User: What chemical problem does this site on biotin--[acetyl-CoA-carboxylase] ligase from Micrococcus pose for a minibinder?

Target: MHPDDAPTPDLTWLDSAGSTQDELLARLDREGHRHGAAVATADQRAGRGRHSRVWSAAPGAALALSVYLRPESGGVPISPAHLSWLSLVASATVAERLAARGVPTHVKWPNDVLATDGRKLCGVLATVALSSDGKGPGVVVGMGVNLDHRGAAPVDTATDLAEWIGADAVPAPRDLAVELRDAVVAAVDRFAAGVAGQTAAVDGHGQVLADPHALALQDGRV

Starting binder: MSEEEKKKEKRKRLKEYLQLMLKYSEKLHEILSDYLENGDDPEEVRELLKFVREIQKRMDEKVDKLMKDFTDKTIEEVEEFIKELKEKIEKLR

In silico complex, binder last:
Amino acid sequence: MHPDDAPTPDLTWLDSAGSTQDELLARLDREGHRHGAAVATADQRAGRGRHSRVWSAAPGAALALSVYLRPESGGVPISPAHLSWLSLVASATVAERLAARGVPTHVKWPNDVLATDGRKLCGVLATVALSSDGKGPGVVVGMGVNLDHRGAAPVDTATDLAEWIGADAVPAPRDLAVELRDAVVAAVDRFAAGVAGQTAAVDGHGQVLADPHALALQDGRV
Amino acid sequence: MSEEEKKKEKRKRLKEYLQLMLKYSEKLHEILSDYLENGDDPEEVRELLKFVREIQKRMDEKVDKLMKDFTDKTIEEVEEFIKELKEKIEKLR
């Protein structure tokens, strides 16, 4: 944890969980739909009954992180039509943070962060969340980051951070959760500000500044 | 059906429609990405971006209407838009 970026009170670390998506959705209904609210664990045991695997492996094999996103610009929430971009922004942010740690990455739009050999490092899922107070929709973005499978990769198409940077360089899962949540929130806030300004920012030389598709591409994460 | 059950059903359906729109928007983004990686004609890229921008604008209008006034009429309009969107995405590849 960076000393200047102490965890916000809205990130909840769990020793284990069935699904961080489900846990965060339930907590939002109880506690309110606050932008940046997050749940994370390194021991996610079960999905919602599809291809769920019960991992009895040591904690730390993969990080599961879910973050609620409803960014604003000028006090106005992002248009619901732009919610679909938030998973891409999150994927690009994860790719950037992992690359900064020495893992060459790229994003396969819209949901996957891949290593250079095409194997998956992170999957991203977006689920719509309606506020019970009528303040409009946001999304819960779930990120599954493969840290260190210790030779027990679940499928041939998956890889992990330890394979690329060595097990000793893999960050503590809780520290990575805070880093990624903070980076994703900052990135979606920048995206929302860019979208809000797109029609107001045509300069005298004809430069159109803020198309959501162009903004996502300009960040160089695709 | 009680009033409480009607409110729960309305909320569930609204969430389902928003989730469906998110799904097809993500598919459109995937097609755009594939085209940008493999396309070698700048005019075709420009036409695809124009098309995607138009679809996003229409989606914004349908979402705003549905959020403002959740009725059988607005639901029918959204369902027709989703059908149109699905057909257009299939034609793109």
């Amino acid at each position: 944890m960076h000393p200047d970026d102490a965890p916000t009170p809205d990130l909840t670390w769990l020793d284990s969980a069935g699904s961080t998506q489900d846990e965060l959705l339930a907590r939002l209904d109880r506690e309110g739909h606050r932008h940046g609210a997050a749940v994370a664990t390194a021991d996610q045991r079960a999905g919602r009954g599809r291809h769920s695997r019960v991992w009895s492996a040591a904690p730390g094999a993969a990080l599961a992180l879910s973050v609620y996103l409803r960014p604003e610009s000028g006090g106005v929430p992002i248009s619901p039509a732009h919610l679909s971009w938030l998973s891409l922004v999150a994927s690009a942010t994860v790719a950037e943070r992992l690359a900064a740690r020495g893992v060459p990455t790229h994003v396969k739009w819209p949901n996957d962060v891949l290593a250079t050999d095409g194997r998956k490092l992170c999957g991203v899922l977006a689920t719509v969340a309606l506020s019970s107070d009528g303040k409009g929709p946001g999304v819960v973005v779930g990120m599954g980051v493969n840290l260190d499978h210790r030779g027990a990769a679940p499928v041939d198409t998956a890889t992990d951070l330890a394979e690329w940077i060595g097990a000793d360089a893999v960050p503590a899962p809780r520290d990575l959760a805070v880093e990624l949540r903070d980076a994703v929130v900052a990135a979606v806030d920048r995206f929302a500000a860019g979208v809000a300004g797109q029609t107001a920012a045509v300069d005298g030389h004809g430069q159109v500044l803020a198309d959501p598709h162009a903004l996502a591409l300009q960040d160089g994460r695709v | 059906m009680s009033e409480e059950e009607k409110k729960k059903e309305k909320r569930k359906r609204l969430k389902e429609y928003l989730q469906l729109m998110l799904k097809y928007s993500e598919k459109l983004h995937e097609i755009l990405s594939d085209y940008l990686e493999n396309g070698d004609d700048p005019e075709e890229v420009r036409e695809l971006l124009k098309f995607v921008r138009e679809i996003q604008k229409r989606m914004d209008e349908k979402v705003d209407k549905l959020m403002k006034d959740f009725t059988d009429k607005t639901i029918e309009e959204v369902e027709e838009f989703i059908k149109e969107l699905k057909e257009k995405i299939e034609k793109l590849r």

Model: The binder has to cover helices, strands and loops that mix greasy side chains with serines, histidines and an aspartate. Burying the greasy parts can pay, but polar groups that lose their water need new partners. Every structure and binding effect described here is computed, not measured.

User: Is S25H, in the binder's first helix, likely to strengthen binding?

Model: No, it is probably neutral. Serine only grazes the target's S84, while histidine hydrogen-bonds to it and rests against S84 and W85. However, the binder's E26 and H29 lose their hydrogen bonds to the target's S87 and W85, so gains and losses may cancel. The starting sequence remains the working design.

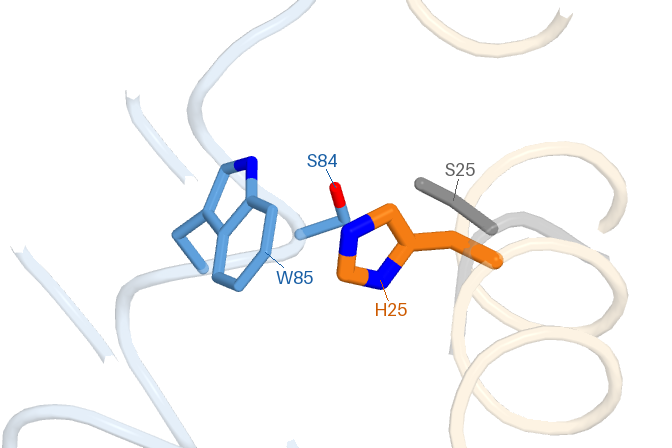
S25H beside the target's S84 and W85, with the old side chain gray, the new one orange and target residues blue. Here and below, any dashes link polar atoms that lie close in one sampled model; only those that persist from model to model count as bonds in the text.

User: Tell me whether the K23Y variant gains or loses affinity.

Model: Neither; predicted affinity is about the same. This first-helix lysine has no lasting contact with the target, and tyrosine only brushes the target's H51, apparently too little to matter. Lysine stays.

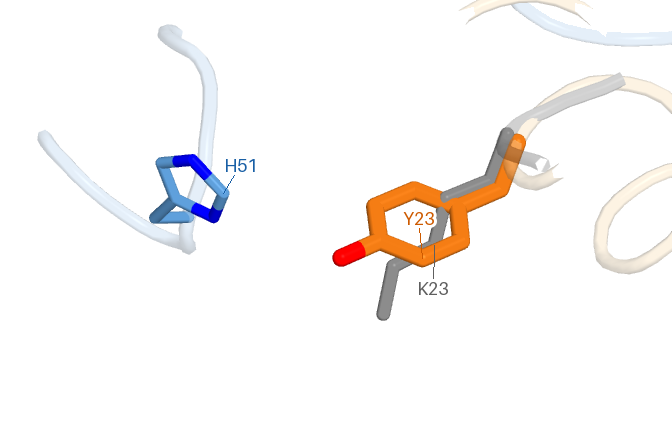
K23Y with the target's H51.

User: Is the Q19L variant a weaker or stronger partner?

Model: Much weaker, the prediction suggests, and no reliable binding arrangement emerges. From the first helix, glutamine lies against the target's V128 and hydrogen-bonds to the backbone of strand residues A126 and V128. Leucine is similar in size but has no amide, so it would probably leave those backbone groups unpaired. Glutamine stays.

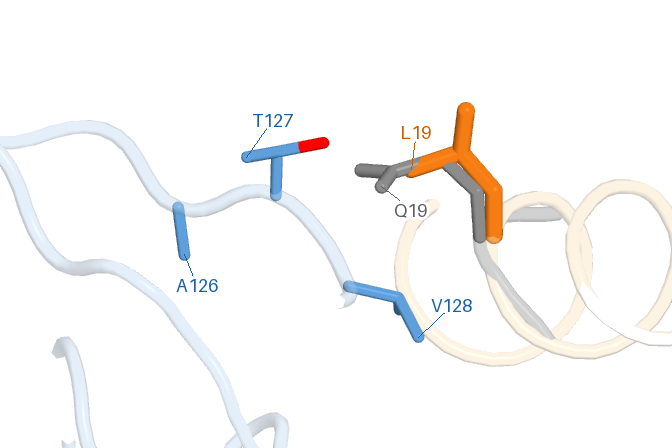
Q19L with the target's A126, T127 and V128.

User: Suppose I introduce E30I+R53N. What happens to binding?

Model: Predicted binding drops sharply, again without a dependable placement. E30, in the first helix, only skims the target's W109 and P110, whereas R53, in the second, forms a salt bridge with the target's D211. A short, neutral asparagine cannot supply that charge pair, but this variant cannot divide the blame. Neither replacement is kept.

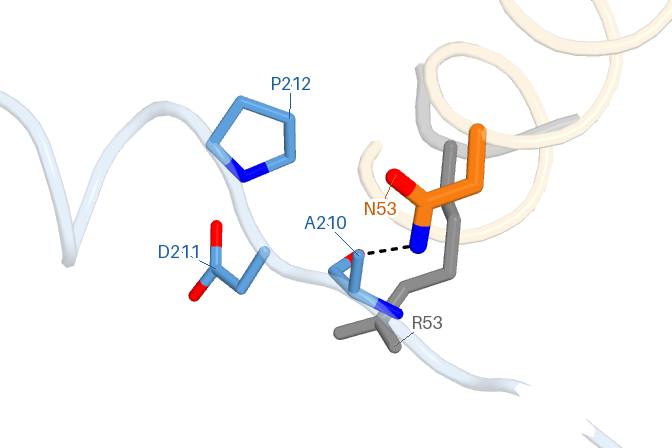
R53N with the target's A210, D211 and P212.

User: How does V52T compare with the working design in affinity?

Model: They match closely in the prediction. Valine in the second helix leans on the target's H213, and threonine, with nearly the same shape, does likewise. Its hydroxyl gains no hydrogen bond to the target, which may explain the tie. Valine stays.

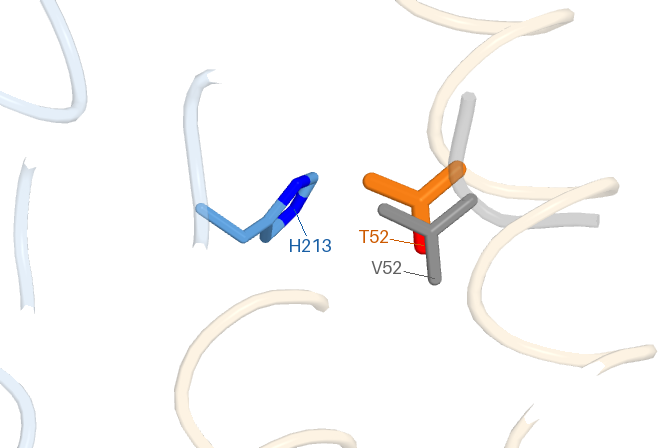
V52T with the target's H213.

User: Is L32Y+L49Y likely to strengthen binding?

Model: No, probably neutral. In the first helix, L32 sits against the target's H213, a contact tyrosine gives up. In the second, L49 grazes H213, and its replacement merely grazes the target's L209 and A210. Neither ring seems to find a snug fit, and the pair is dropped.

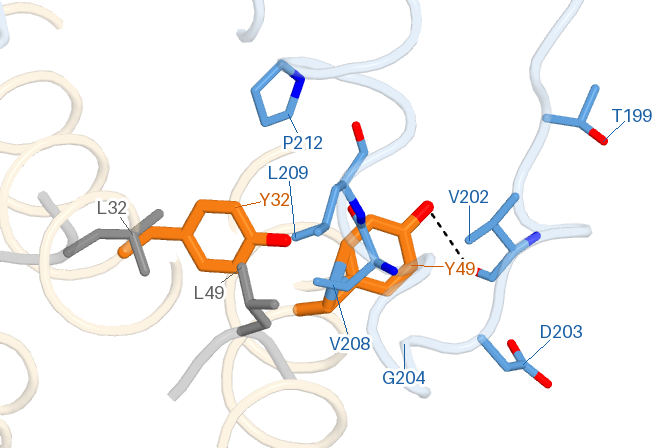
L32Y+L49Y near target residues including V208, L209 and P212.

User: Does S25G+D60E gain or lose affinity?

Model: It gains predicted affinity and becomes the working design. Glycine, like serine, hardly meets the target's S84. In the second helix, D60 hydrogen-bonds to the target's S79 and touches A81; the longer glutamate lies along both and hydrogen-bonds to H82 instead. The binder's Q56 also gains a bond to H82, and its E26 settles against S84. Extra reach at 60 or extra room at 25 could help, but neither is tested alone.

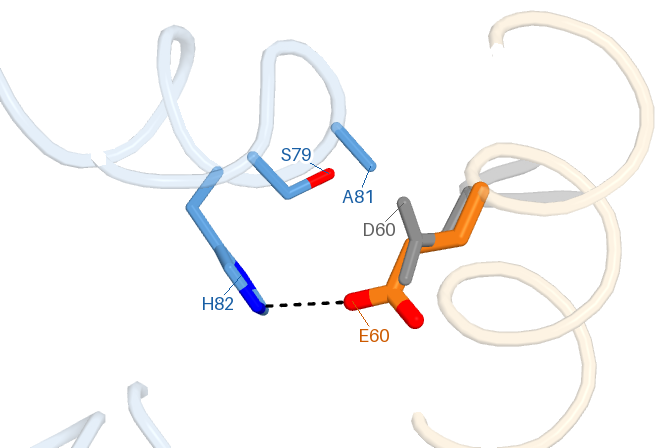
D60E with the target's S79, A81 and H82.

User: Is V52K a weaker or stronger partner?

Model: Stronger, by prediction, so it joins the working design. Lysine keeps valine's contact with the target's H213 and adds a hydrogen bond. Since threonine made little difference, the benefit plausibly comes from a polar tip on a chain long enough to position it. Elsewhere, the binder's L22 gains contact with the target's L83, and its H29 bonds to the backbone of S84.

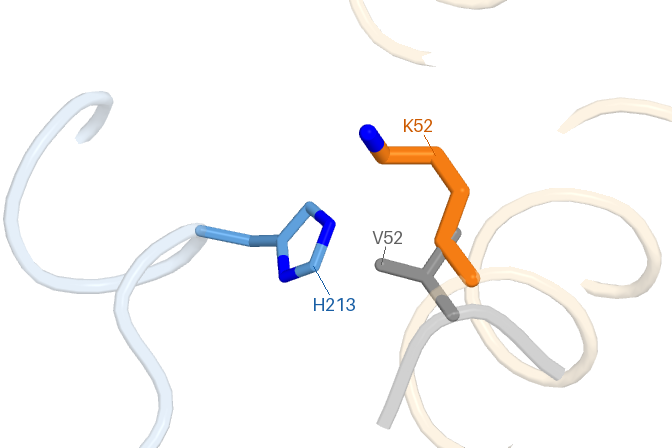
V52K with the target's H213.

User: If I introduce Q56V, what happens to binding?

Model: It is predicted to decrease. In the second helix, glutamine rests on the target's H82 and hydrogen-bonds to both H82 and the backbone of A81. Valine scarcely reaches either, so it is probably too short to cover this loop. Glutamine stays.

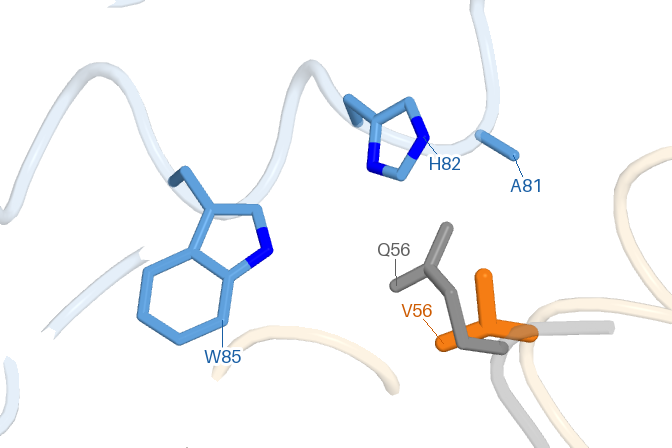
Q56V with the target's A81, H82 and W85.

User: How does K15Y+L22E compare with the working design?

Model: It falls far short in predicted affinity, with no trustworthy arrangement on the target. Both positions are in the first helix. K15 lies across the target's V128 and L130, and L22 nestles among L83, S84, A126 and V128. Burying a carboxylate in that largely nonpolar patch is probably costly, though the tyrosine could also contribute. Both are dropped.

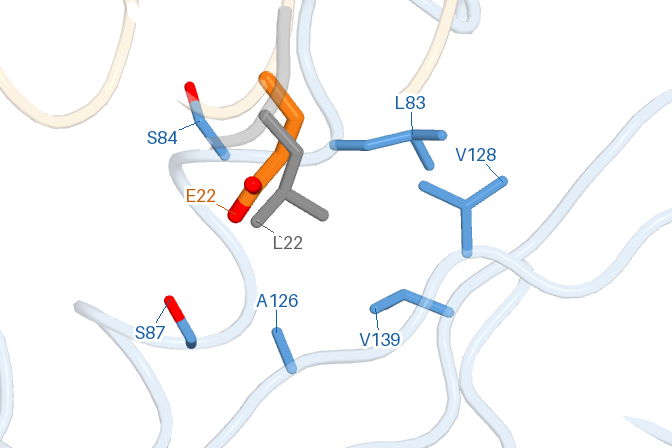
L22E amid target residues including L83, S84, A126 and V128.

User: Is E26F likely to strengthen binding?

Model: No, it probably weakens it greatly. This first-helix glutamate touches the target's S84 and P110 and hydrogen-bonds to S87. Phenylalanine lies against all of these and A126 too, but cannot pair with the serine hydroxyl. Broader contact apparently fails to make up for the lost polar fit, so glutamate stays.

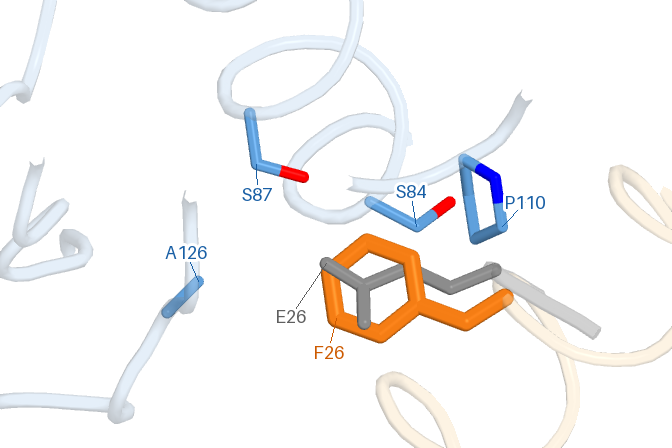
E26F with the target's S84, S87, P110 and A126.

User: Tell me whether L22H+M59S gains or loses affinity.

Model: It loses a great deal of predicted affinity. Histidine at 22 hydrogen-bonds to the backbone of the target's L83 but gives up leucine's contact with A126. In the second helix, M59 rests on the target's A81, which serine hardly reaches. Both replacements remove greasy surface, so either could be responsible, and neither is kept.

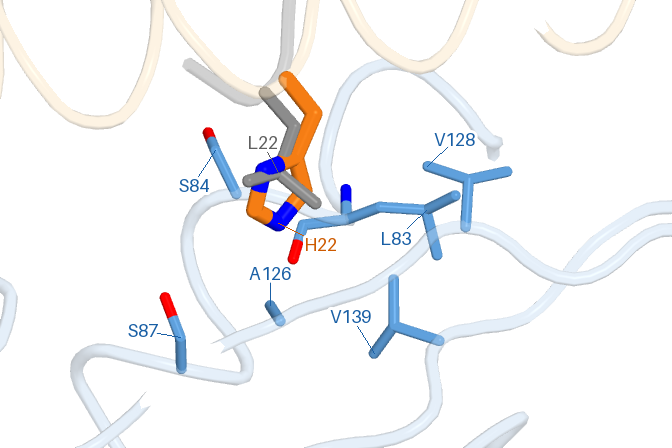
L22H amid target residues including L83, S84, A126 and V128.

User: Is E26R a weaker or stronger partner?

Model: Far weaker, it appears from the prediction. Arginine loses glutamate's hydrogen bond to the target's S87 and only skims S84, S87, P110 and N111. The binder's L22 also slips off the target's V128. Together with phenylalanine, this suggests that the spot suits a modestly sized hydrogen-bond acceptor. Glutamate stays.

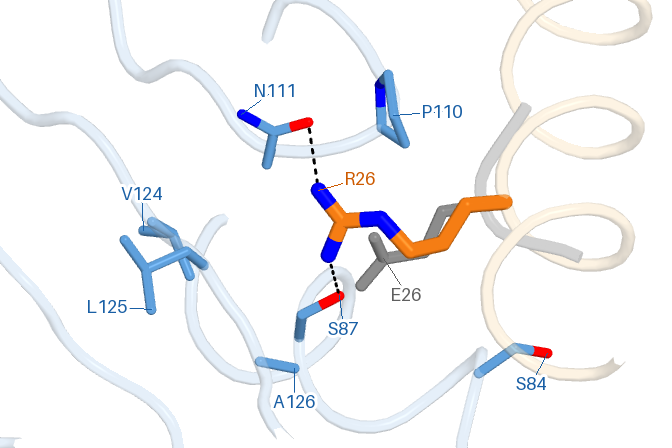
E26R near target residues including S84, S87, P110 and N111.

User: What happens to binding with I89L?

Model: Predicted binding falls steeply. Neither residue at this third-helix position makes steady contact with the target, yet the binder shifts and its H29 loses the bond to the target's S84 backbone. Direct contacts do not explain the size of the loss; altered packing within the binder is one possibility. Isoleucine stays.

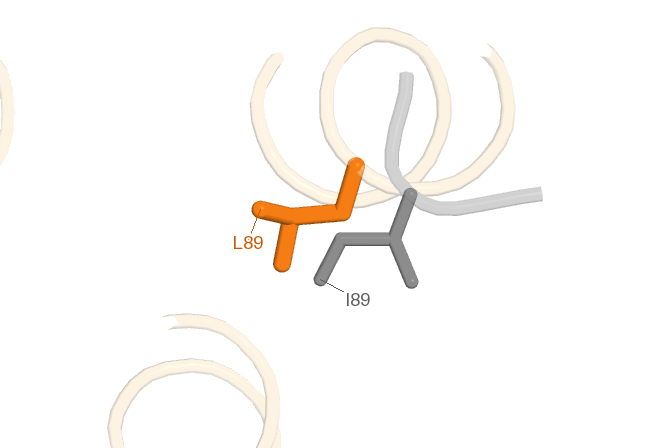
I89L, with no target residue close enough to be drawn.

User: How does R53N alone compare with the working design?

Model: It falls short in predicted affinity. Arginine's salt bridge to the target's D211 disappears, and asparagine just brushes A201. This supports a role for the charge pair, and arginine stays. The loss is milder than with E30I+R53N, but the working design has since changed, so the difference cannot be pinned on E30I.

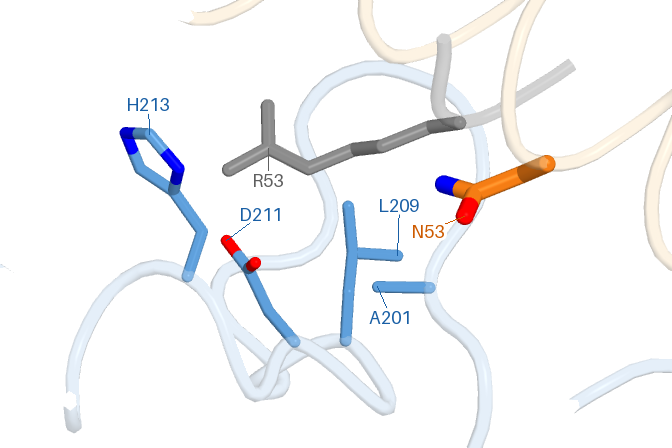
R53N with the target's A201, L209, D211 and H213.

User: Is Q56F likely to strengthen binding?

Model: Yes, likely, and it enters the working design. Phenylalanine gives up glutamine's hydrogen bonds to the target's A81 and H82 but still lies against H82. The gain comes even though the binder's L22 loses contact with the target's V128 and its H29 loses the S84 backbone bond. Since valine fared worse, this position seems to need enough reach to cover the histidine, which a flat ring does well.

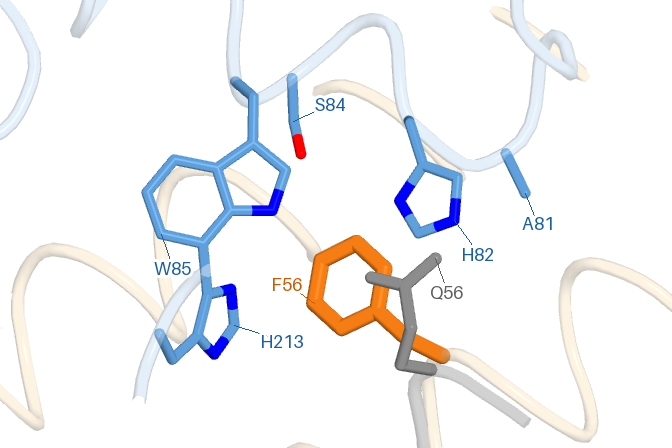
Q56F near target residues including A81, H82 and W85.

User: Which design comes out best overall?

Model: The one carrying S25G+V52K+Q56F+D60E. It is predicted to bind far better than the starting design, with a confidently modelled interface.

Final binder: MSEEEKKKEKRKRLKEYLQLMLKYGEKLHEILSDYLENGDDPEEVRELLKFKREIFKRMEEKVDKLMKDFTDKTIEEVEEFIKELKEKIEKLR

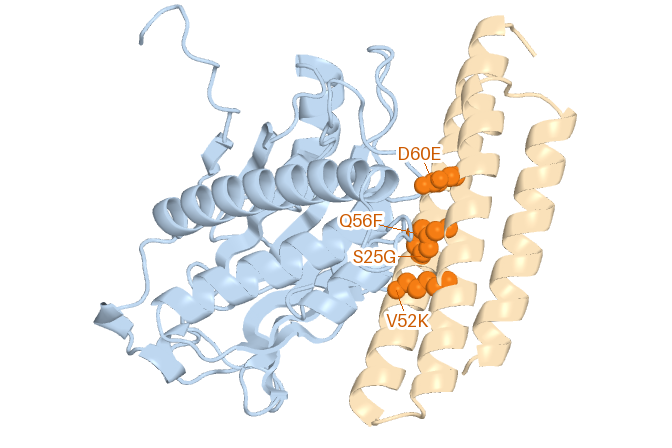
The final complex, with the target pale blue, the binder pale orange and side chains that differ from the start as orange spheres.

User: What does this target want from a binder?

Model: On the binder's first helix, the predictions favor an amide at 19 to pair with the target's strand backbone, and glutamate at 26 to bond with the target's S87. Around these, the binder's L14, K15, L18 and L22 cover a greasy stretch that includes the target's L83, A126, V128 and L130. Keeping 22 nonpolar looks prudent, although it was only changed alongside other positions.

On the second helix, they favor lysine at 52 for the target's H213, arginine at 53 for D211, and an aromatic ring at 56 against H82. Glutamate at 60 also reaches H82, but shares its credit with glycine at 25.

They disfavor replacing the polar groups at 19 and 26 with hydrocarbon, putting arginine at 26, shortening the side chains at 53 or 56, and swapping the binder's I89 for leucine, even though it lies away from the interface. Added bulk at 23, 25, 32 and 49 brings no predicted gain in the variants tried.